# Designing a minibinder against thermostable hemolysin

The target is thermostable hemolysin from Hyphomicrobiales, possibly a single domain of it.

Target sequence: MATLVIPEHHRLRGSAERFIREVYEQEYGARLRAFPRRLLVKLGHQGEILCAAGLRTCDEGFFSERYLDTTIESALTRVQGRSVARERIFETSTFASRSPRAVPLFIGQIIDWGENSGFEWSFFTITRRLSTLLDRLGLDLAPLGRADPARIENADSWGSYYEQEPRVYAVNRDCQIGNLAARRRQAVNA

Starting binder sequence: NFEEEADKLIEEIKEALKEGNYEKAAELFIKLFELLYKNGGFNFPNASAFLLFFYLIRRRYRR

Predicted complex (target, then binder):
């Protein structure tokens, strides 16, 4: 199984966009027309697309920044208490999967891409239900506000998406999961 | 019911993490993702929060 970065002119670009479009149409009745310049796809052994996601960087600009009252680097500077460079931030968007079992590894590959490319922060928009579950697990998510559809042109093209009450969050590269992670650092050769 | 199943999986994940059983925690995370997928919550467009799930798996493979 292979994971590939798919720019706009890649031979698989059309298939990757179609995959995401179909998943979002089936889930939300969404009519997605535009996609991030960079997509990541995970292929199965038969060459079929199992998972796909968009990866946005500062050169393209960020979709979820539309929900913020400031730039993302200004918001994260406030969170971190020291300057955060825009170039060290990426956004994951348009995540789609038809293989739930492939998702954990695919997400790990997104993380690996971010680390290997020198990013320190990721931000994203997730449903209220998902953010509540992650918070219960003790993940150190930095809340950045509601994903208000009034801030989006053509919000109706997202179908029922905003009924999920999405919110914008960020996570630092060194994020820890709950007290277990902190306890393990203390107990093992820090 | 989805809420009860999700709550149970979260508590099992916490217990596995507390025991240091990261293989079990990873398996339970897969079940949680399957549950979210089945109930529409997982195909949410900006699912990069799932990046944090792999943090748990990646930590298992760190030296």
């Amino acid at each position: 199984m292979a994971t590939l970065v798919i720019p706009e002119h890649h031979r698989l670009r059309g298939s990757a966009e179609r995959f995401i479009r179909e998943v979002y149409e089936q889930e939300y009745g969404a009519r997605l027309r535009a996609f991030p310049r960079r997509l990541l796809v995970k292929l199965g052994h038969q060459g079929e697309i199992l998972c796909a996601a968009g990866l946005r960087t500062c050169d393209e600009g960020f979709f979820s920044e539309r929900y913020l009252d400031t730039t993302i680097e200004s918001a994260l500077t406030r969170v971190q208490g020291r300057s955060v460079a825009r170039e060290r931030i990426f956004e994951t968007s348009t995540f789609a999967s038809r293989s739930p079992r492939a998702v954990p590894l695919f997400i790990g590959q997104i993380i690996d891409w971010g680390e290997n490319s020198g990013f320190e922060w990721s931000f994203f928009t997730i449903t209220r239900r998902l953010s509540t579950l992650l918070d219960r697990l003790g993940l150190d998510l930095a809340p950045l506000g509601r994903a208000d559809p009034a801030r989006i042109e053509n919000a109706d093209s997202w179908g029922s998406y905003y009924e999920q009450e999405p919110r914008v969050y960020a996570v630092n590269r060194d994020c820890q999961i709950g007290n277990l992670a902190a306890r393990r650092r203390q107990a093992v050769n820090a | 019911n989805f809420e009860e199943e999700a709550d149970k999986l979260i508590e099992e994940i916490k217990e596995a993490l507390k025991e240091g059983n990261y293989e079990k925690a990873a398996e339970l995370f897969i079940k949680l993702f399957e549950l979210l997928y089945k109930n529409g919550g997982f195909n949410f467009p900006n699912a990069s929060a799932f990046l944090l799930f792999f943090y748990l798996i990646r930590r298992r493979y760190r030296r």

All structures and binding effects here are computed, and none has been tested experimentally.

## F44I

Q: Is there any binding benefit from F44I in the binder's loop?

A: No predicted benefit, and no harm. Neither the starting design nor this variant docks convincingly, so contacts cannot tell us how the smaller side chain fits.

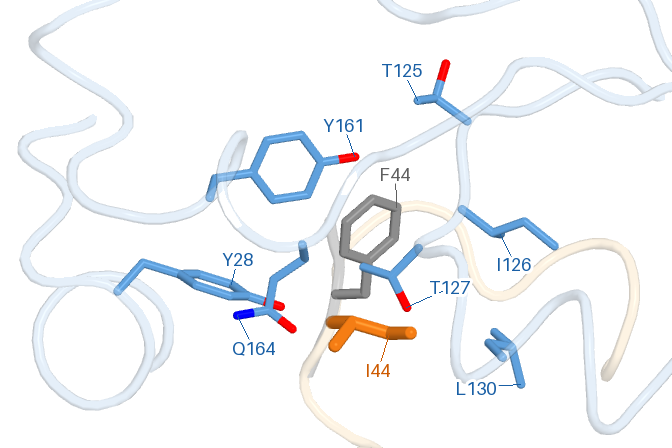
F44I near target Y28, T127 and L130, with the old side chain gray, the new one orange and target residues blue. Throughout, dashed lines are the polar contacts of just the one model drawn; the discussion ignores those that don't recur across predictions.

## N46D

Q: Is N46D a neutral change as far as binding goes?

A: Yes, about neutral in the model. A negative charge in the same loop leaves the binding position uncertain, and the starting design stays.

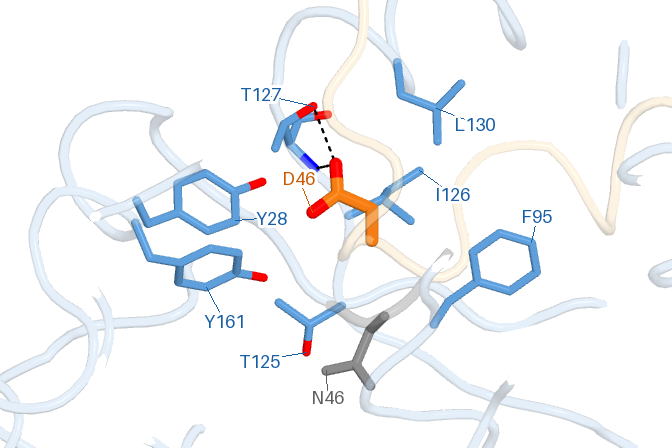
N46D near target Y28, F95 and T127.

## E34Y/P45K

Q: Would E34Y/P45K help or hurt the interaction with the target?

A: It is predicted to hurt. Binder helix 2 gains an aromatic ring and the loop trades a rigid proline for lysine, but without a reliable pose the cause is unclear.

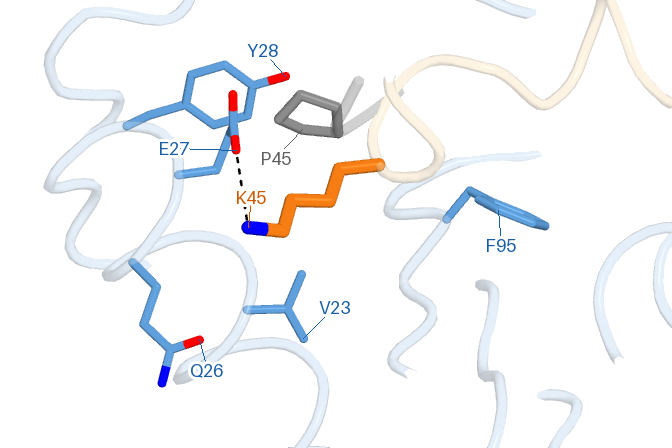
P45K near target V23, E27 and Y28, with the old binder laid onto the new pose.

## I57Q/R59E

Q: Any binding penalty from I57Q/R59E?

A: None is predicted, and no bonus either. Adding a polar group and reversing a charge on binder helix 3 still yields no dependable complex.

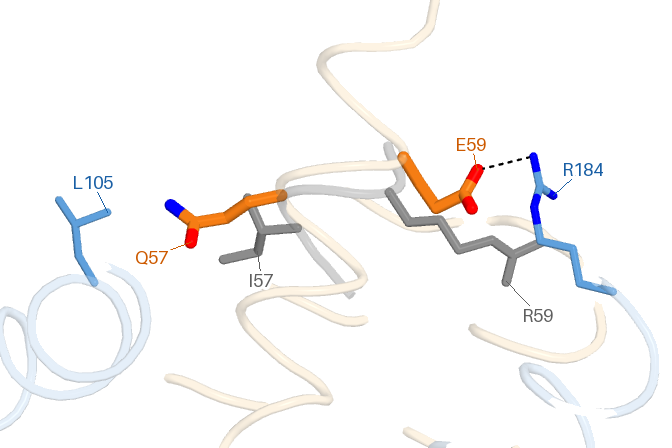
I57Q/R59E with target L105 and R184, the old binder laid onto the new pose.

## L52A/L56Y

Q: Does L52A/L56Y push the binder's affinity up or down?

A: Up, by prediction, and the binder now settles into a credible pose. On its helix 3, A52 rests against target L141, while Y56 grazes target C175. Trimming position 52 may let the helix approach more closely, though either mutation could be responsible. This becomes the best design so far.

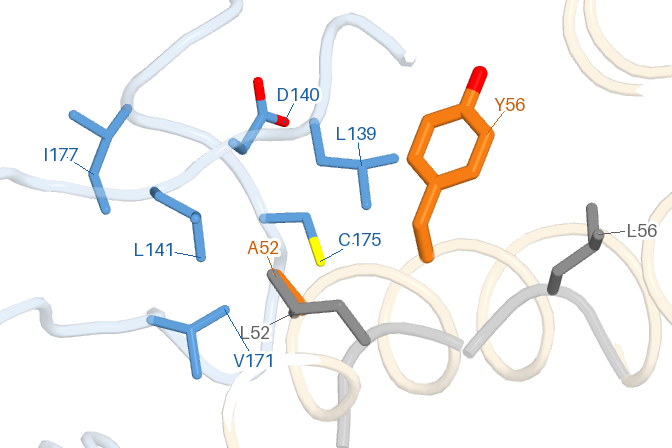
L52A/L56Y near target L141, V171 and C175.

## Y55D

Q: Would Y55D tighten or loosen the grip on the target?

A: Loosen it greatly, the model says. Y55, on binder helix 3, lies against target I111, V171 and R173. With aspartate there, the pose is no longer trustworthy. A short, charged side chain probably cannot cover this partly hydrophobic patch, so tyrosine stays.

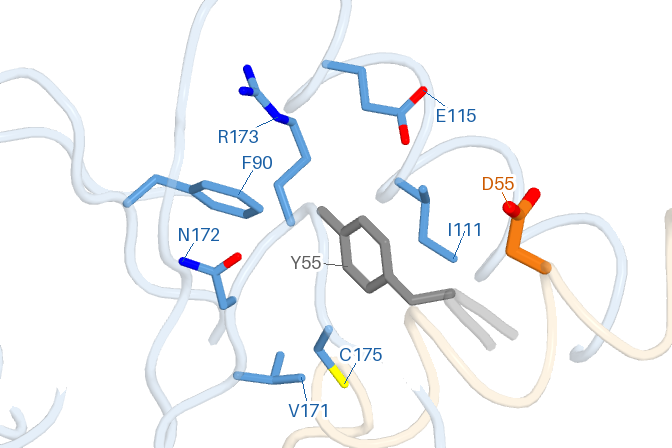
Y55D near target I111, V171 and R173.

## Y55W

Q: Does binding gain anything from Y55W?

A: Yes, there is a predicted benefit. Tryptophan keeps the tyrosine's contacts, reaches target F90 and E115, and hydrogen-bonds to E115. Its larger ring seems to fill the site better while offering an NH to the acid.

Elsewhere, binder L17, S48 and L51 gain contacts with target I177, F124 and T92, respectively. Y55W is carried forward.

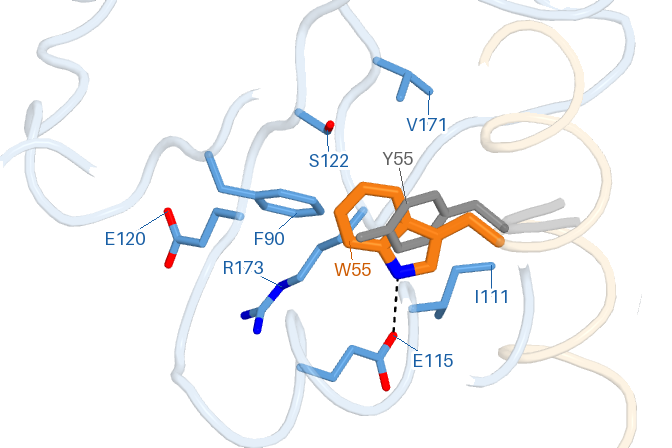
Y55W near target F90, I111, E115 and R173.

## A52W

Q: Does A52W leave binding unchanged?

A: No, it is predicted to be detrimental. Binder A52 now sits against target V171. Tryptophan also reaches target S122, N172 and R173, but the whole binder shifts. Its F2 meets target R129, while its F33, P45 and A49 lose target P100, E27 and L130, respectively. The ring appears too bulky here, and alanine stays.

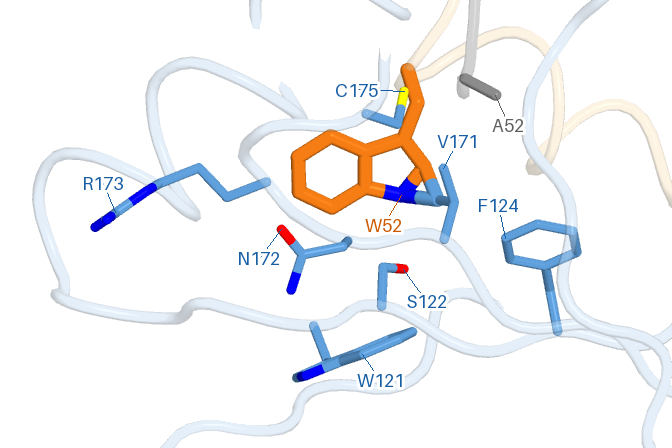
A52W near target S122, V171, N172 and R173.

## E11A/R59Y

Q: Is E11A/R59Y a help or a hindrance at the interface?

A: Neither, really, in the model. Position 11, on binder helix 1, has no lasting target contact either way. Binder R59 forms salt bridges with target E115 and D174 but sits close to the positive target R173. Y59 instead leans on target D174 and C175, and binder L17 and Y56 lose contact with target I177 and Q176.

New packing and relief from repulsion may offset the losses. The best design so far is unchanged.

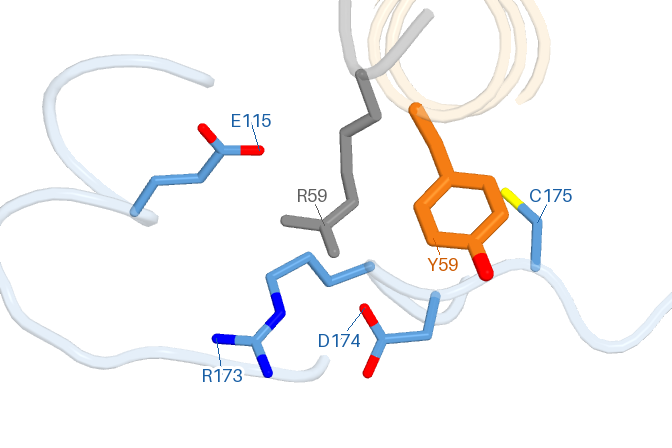
R59Y near target E115, R173, D174 and C175.

## R58Q/R60F

Q: Does R58Q/R60F cost anything in binding?

A: Yes, it carries a large predicted penalty. On binder helix 3, R58 forms a salt bridge with target D112, hydrogen-bonds to the backbone of target G108 and lies along target I111. Binder R60 hydrogen-bonds to target Q176.

The variant has no reliable pose. Glutamine lacks the charge and phenylalanine cannot donate a hydrogen bond, so either loss could matter. Both arginines stay.

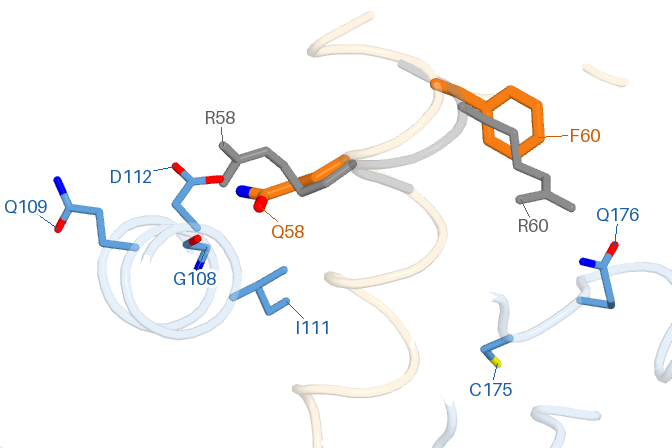
R58Q/R60F near target G108, D112 and Q176.

## K14R/E34L

Q: Which way would you expect K14R/E34L to move affinity?

A: Up, by a large predicted margin. On binder helix 1, K14 only brushes target R136 and L137, whereas R14 hydrogen-bonds to the R136 backbone and packs against L137. On helix 2, L34 trades glutamate's salt bridge with target R101 for packing against target P100 and R101. Binder S48 also gains contact with target T92.

Arginine's reach and leucine's nonpolar surface could both contribute. The pair joins the best design so far.

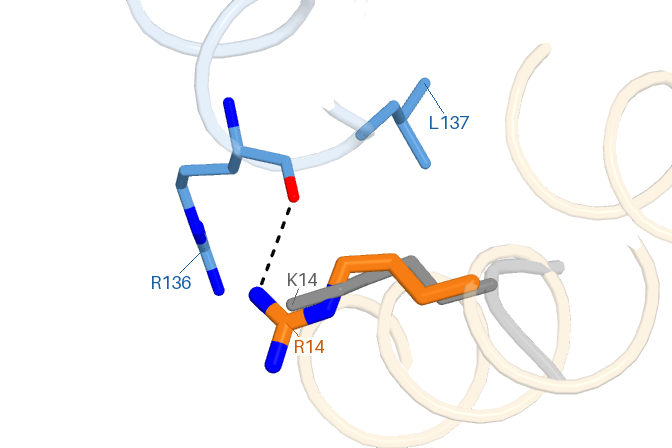
K14R beside target R136 and L137.

## W55E/R60Q

Q: Would the binder hold more tightly or more loosely with W55E/R60Q?

A: Far more loosely, by prediction. Binder W55 loses a broad site that includes target F90, I111, W121 and V171, and R60 gives up what is now a hydrogen bond to the target's C175 backbone. No convincing pose remains.

The result echoes Y55D, and glutamate may also be repelled by target E115, though R60Q could share the blame. Neither mutation is kept.

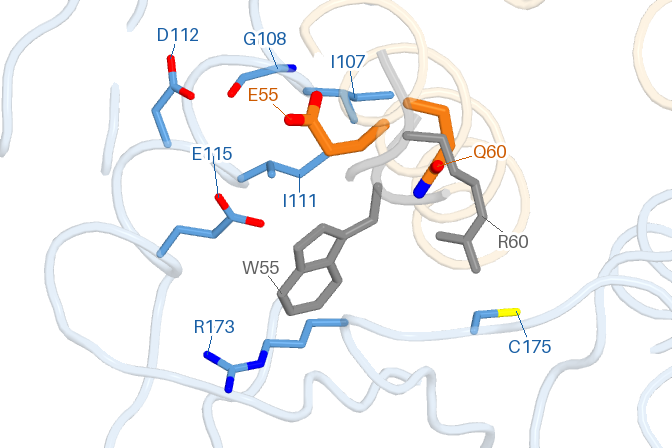
W55E/R60Q near target I111, E115, R173 and C175, with the variant laid onto the earlier design's pose.

## F42Y/F44I

Q: Is there any binding benefit from F42Y/F44I?

A: None, it is a major predicted liability. In the binder's loop, F42 contacts target L130, and F44 nestles against target A96, S97, P100 and V103. Their replacements merely skim target R129 and F95, respectively. Binder N46 also loses its hydrogen bond to the target's T127 backbone.

The loop seems to lose its nonpolar footing, and the variant is dropped. F44I may have looked harmless earlier because there was no settled interface to disturb.

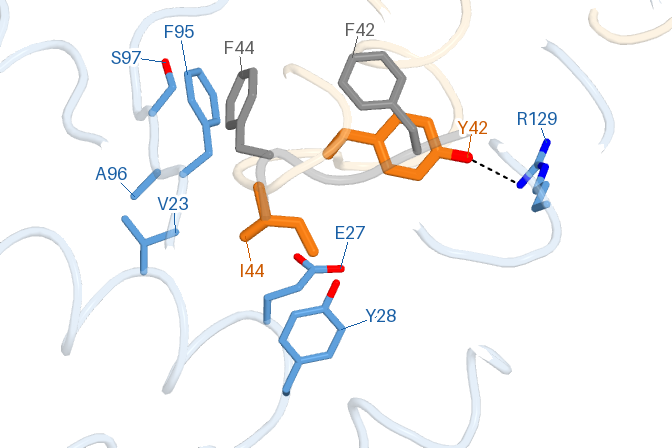
F42Y/F44I near target F95, A96, S97 and R129.

## F42Y/S48V

Q: Is F42Y/S48V neutral for binding?

A: No, it is highly detrimental in the model. Binder Y42 touches target R129 and L133 as well as L130. On helix 3, V48 keeps serine's contacts with target T92 and F124 and adds target F95. Binder F44 loses target A96, but contacts mostly grow, so they do not explain the drop.

F42Y appears in both poor variants, which makes it a suspect, although it is never tested alone. Neither mutation is kept.

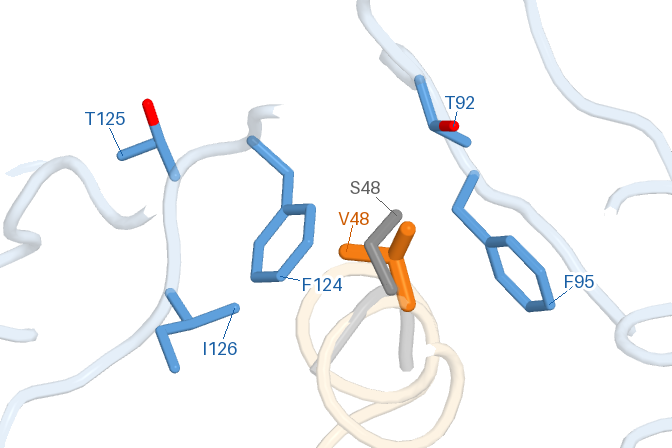
S48V near target T92, F95 and F124.

## I10V

Q: Would I10V help or hurt the interaction?

A: It is predicted to hurt badly. On binder helix 1, I10 packs against target L133, R136 and L137, and the shorter valine no longer reaches L133. Despite some new contacts elsewhere, binder P45 loses target V23 and binder N46 loses its hydrogen bond to target Y28. Removing one methyl group may alter how the whole binder sits, so isoleucine stays.

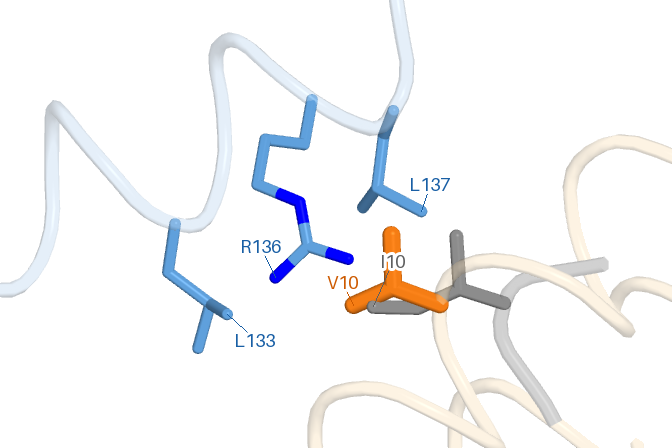
I10V beside target L133, R136 and L137.

## The resulting design

The best design overall carries K14R/E34L/L52A/Y55W/L56Y. It has a confidently modeled interface and is predicted to bind far better than the start.

Final binder sequence: NFEEEADKLIEEIREALKEGNYEKAAELFIKLFLLLYKNGGFNFPNASAFLAFFWYIRRRYRR

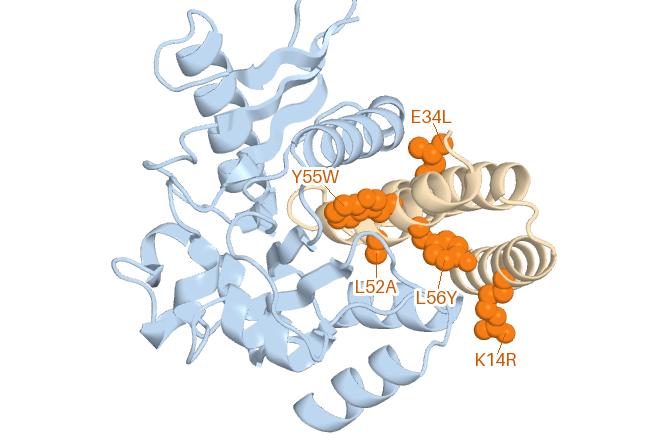
The final complex, with the target pale blue, the binder pale orange and side chains that differ from the start as orange spheres.

## What this target wants

On binder helix 3, the predictions favor a large aromatic at 55, preferably tryptophan, beside target F90, I111 and E115. They favor a small residue at 52, introduced together with tyrosine at 56. Arginines at 58 and 60 supply a salt bridge to target D112 and a hydrogen bond to the target's C175 backbone, while 59 appears more tolerant.

On the other helices, they favor isoleucine at 10 against target L133, and the pairing of arginine at 14 with leucine at 34, which reach target R136 and P100. In the loop, they favor keeping phenylalanines at 42 and 44, against target L130 and the patch around target P100.

They disfavor acids at binder position 55, bulk at 52, shortening 10, and replacing both arginines at 58 and 60. F42Y and S48V also call for caution, since extra contacts alone do not ensure better predicted binding.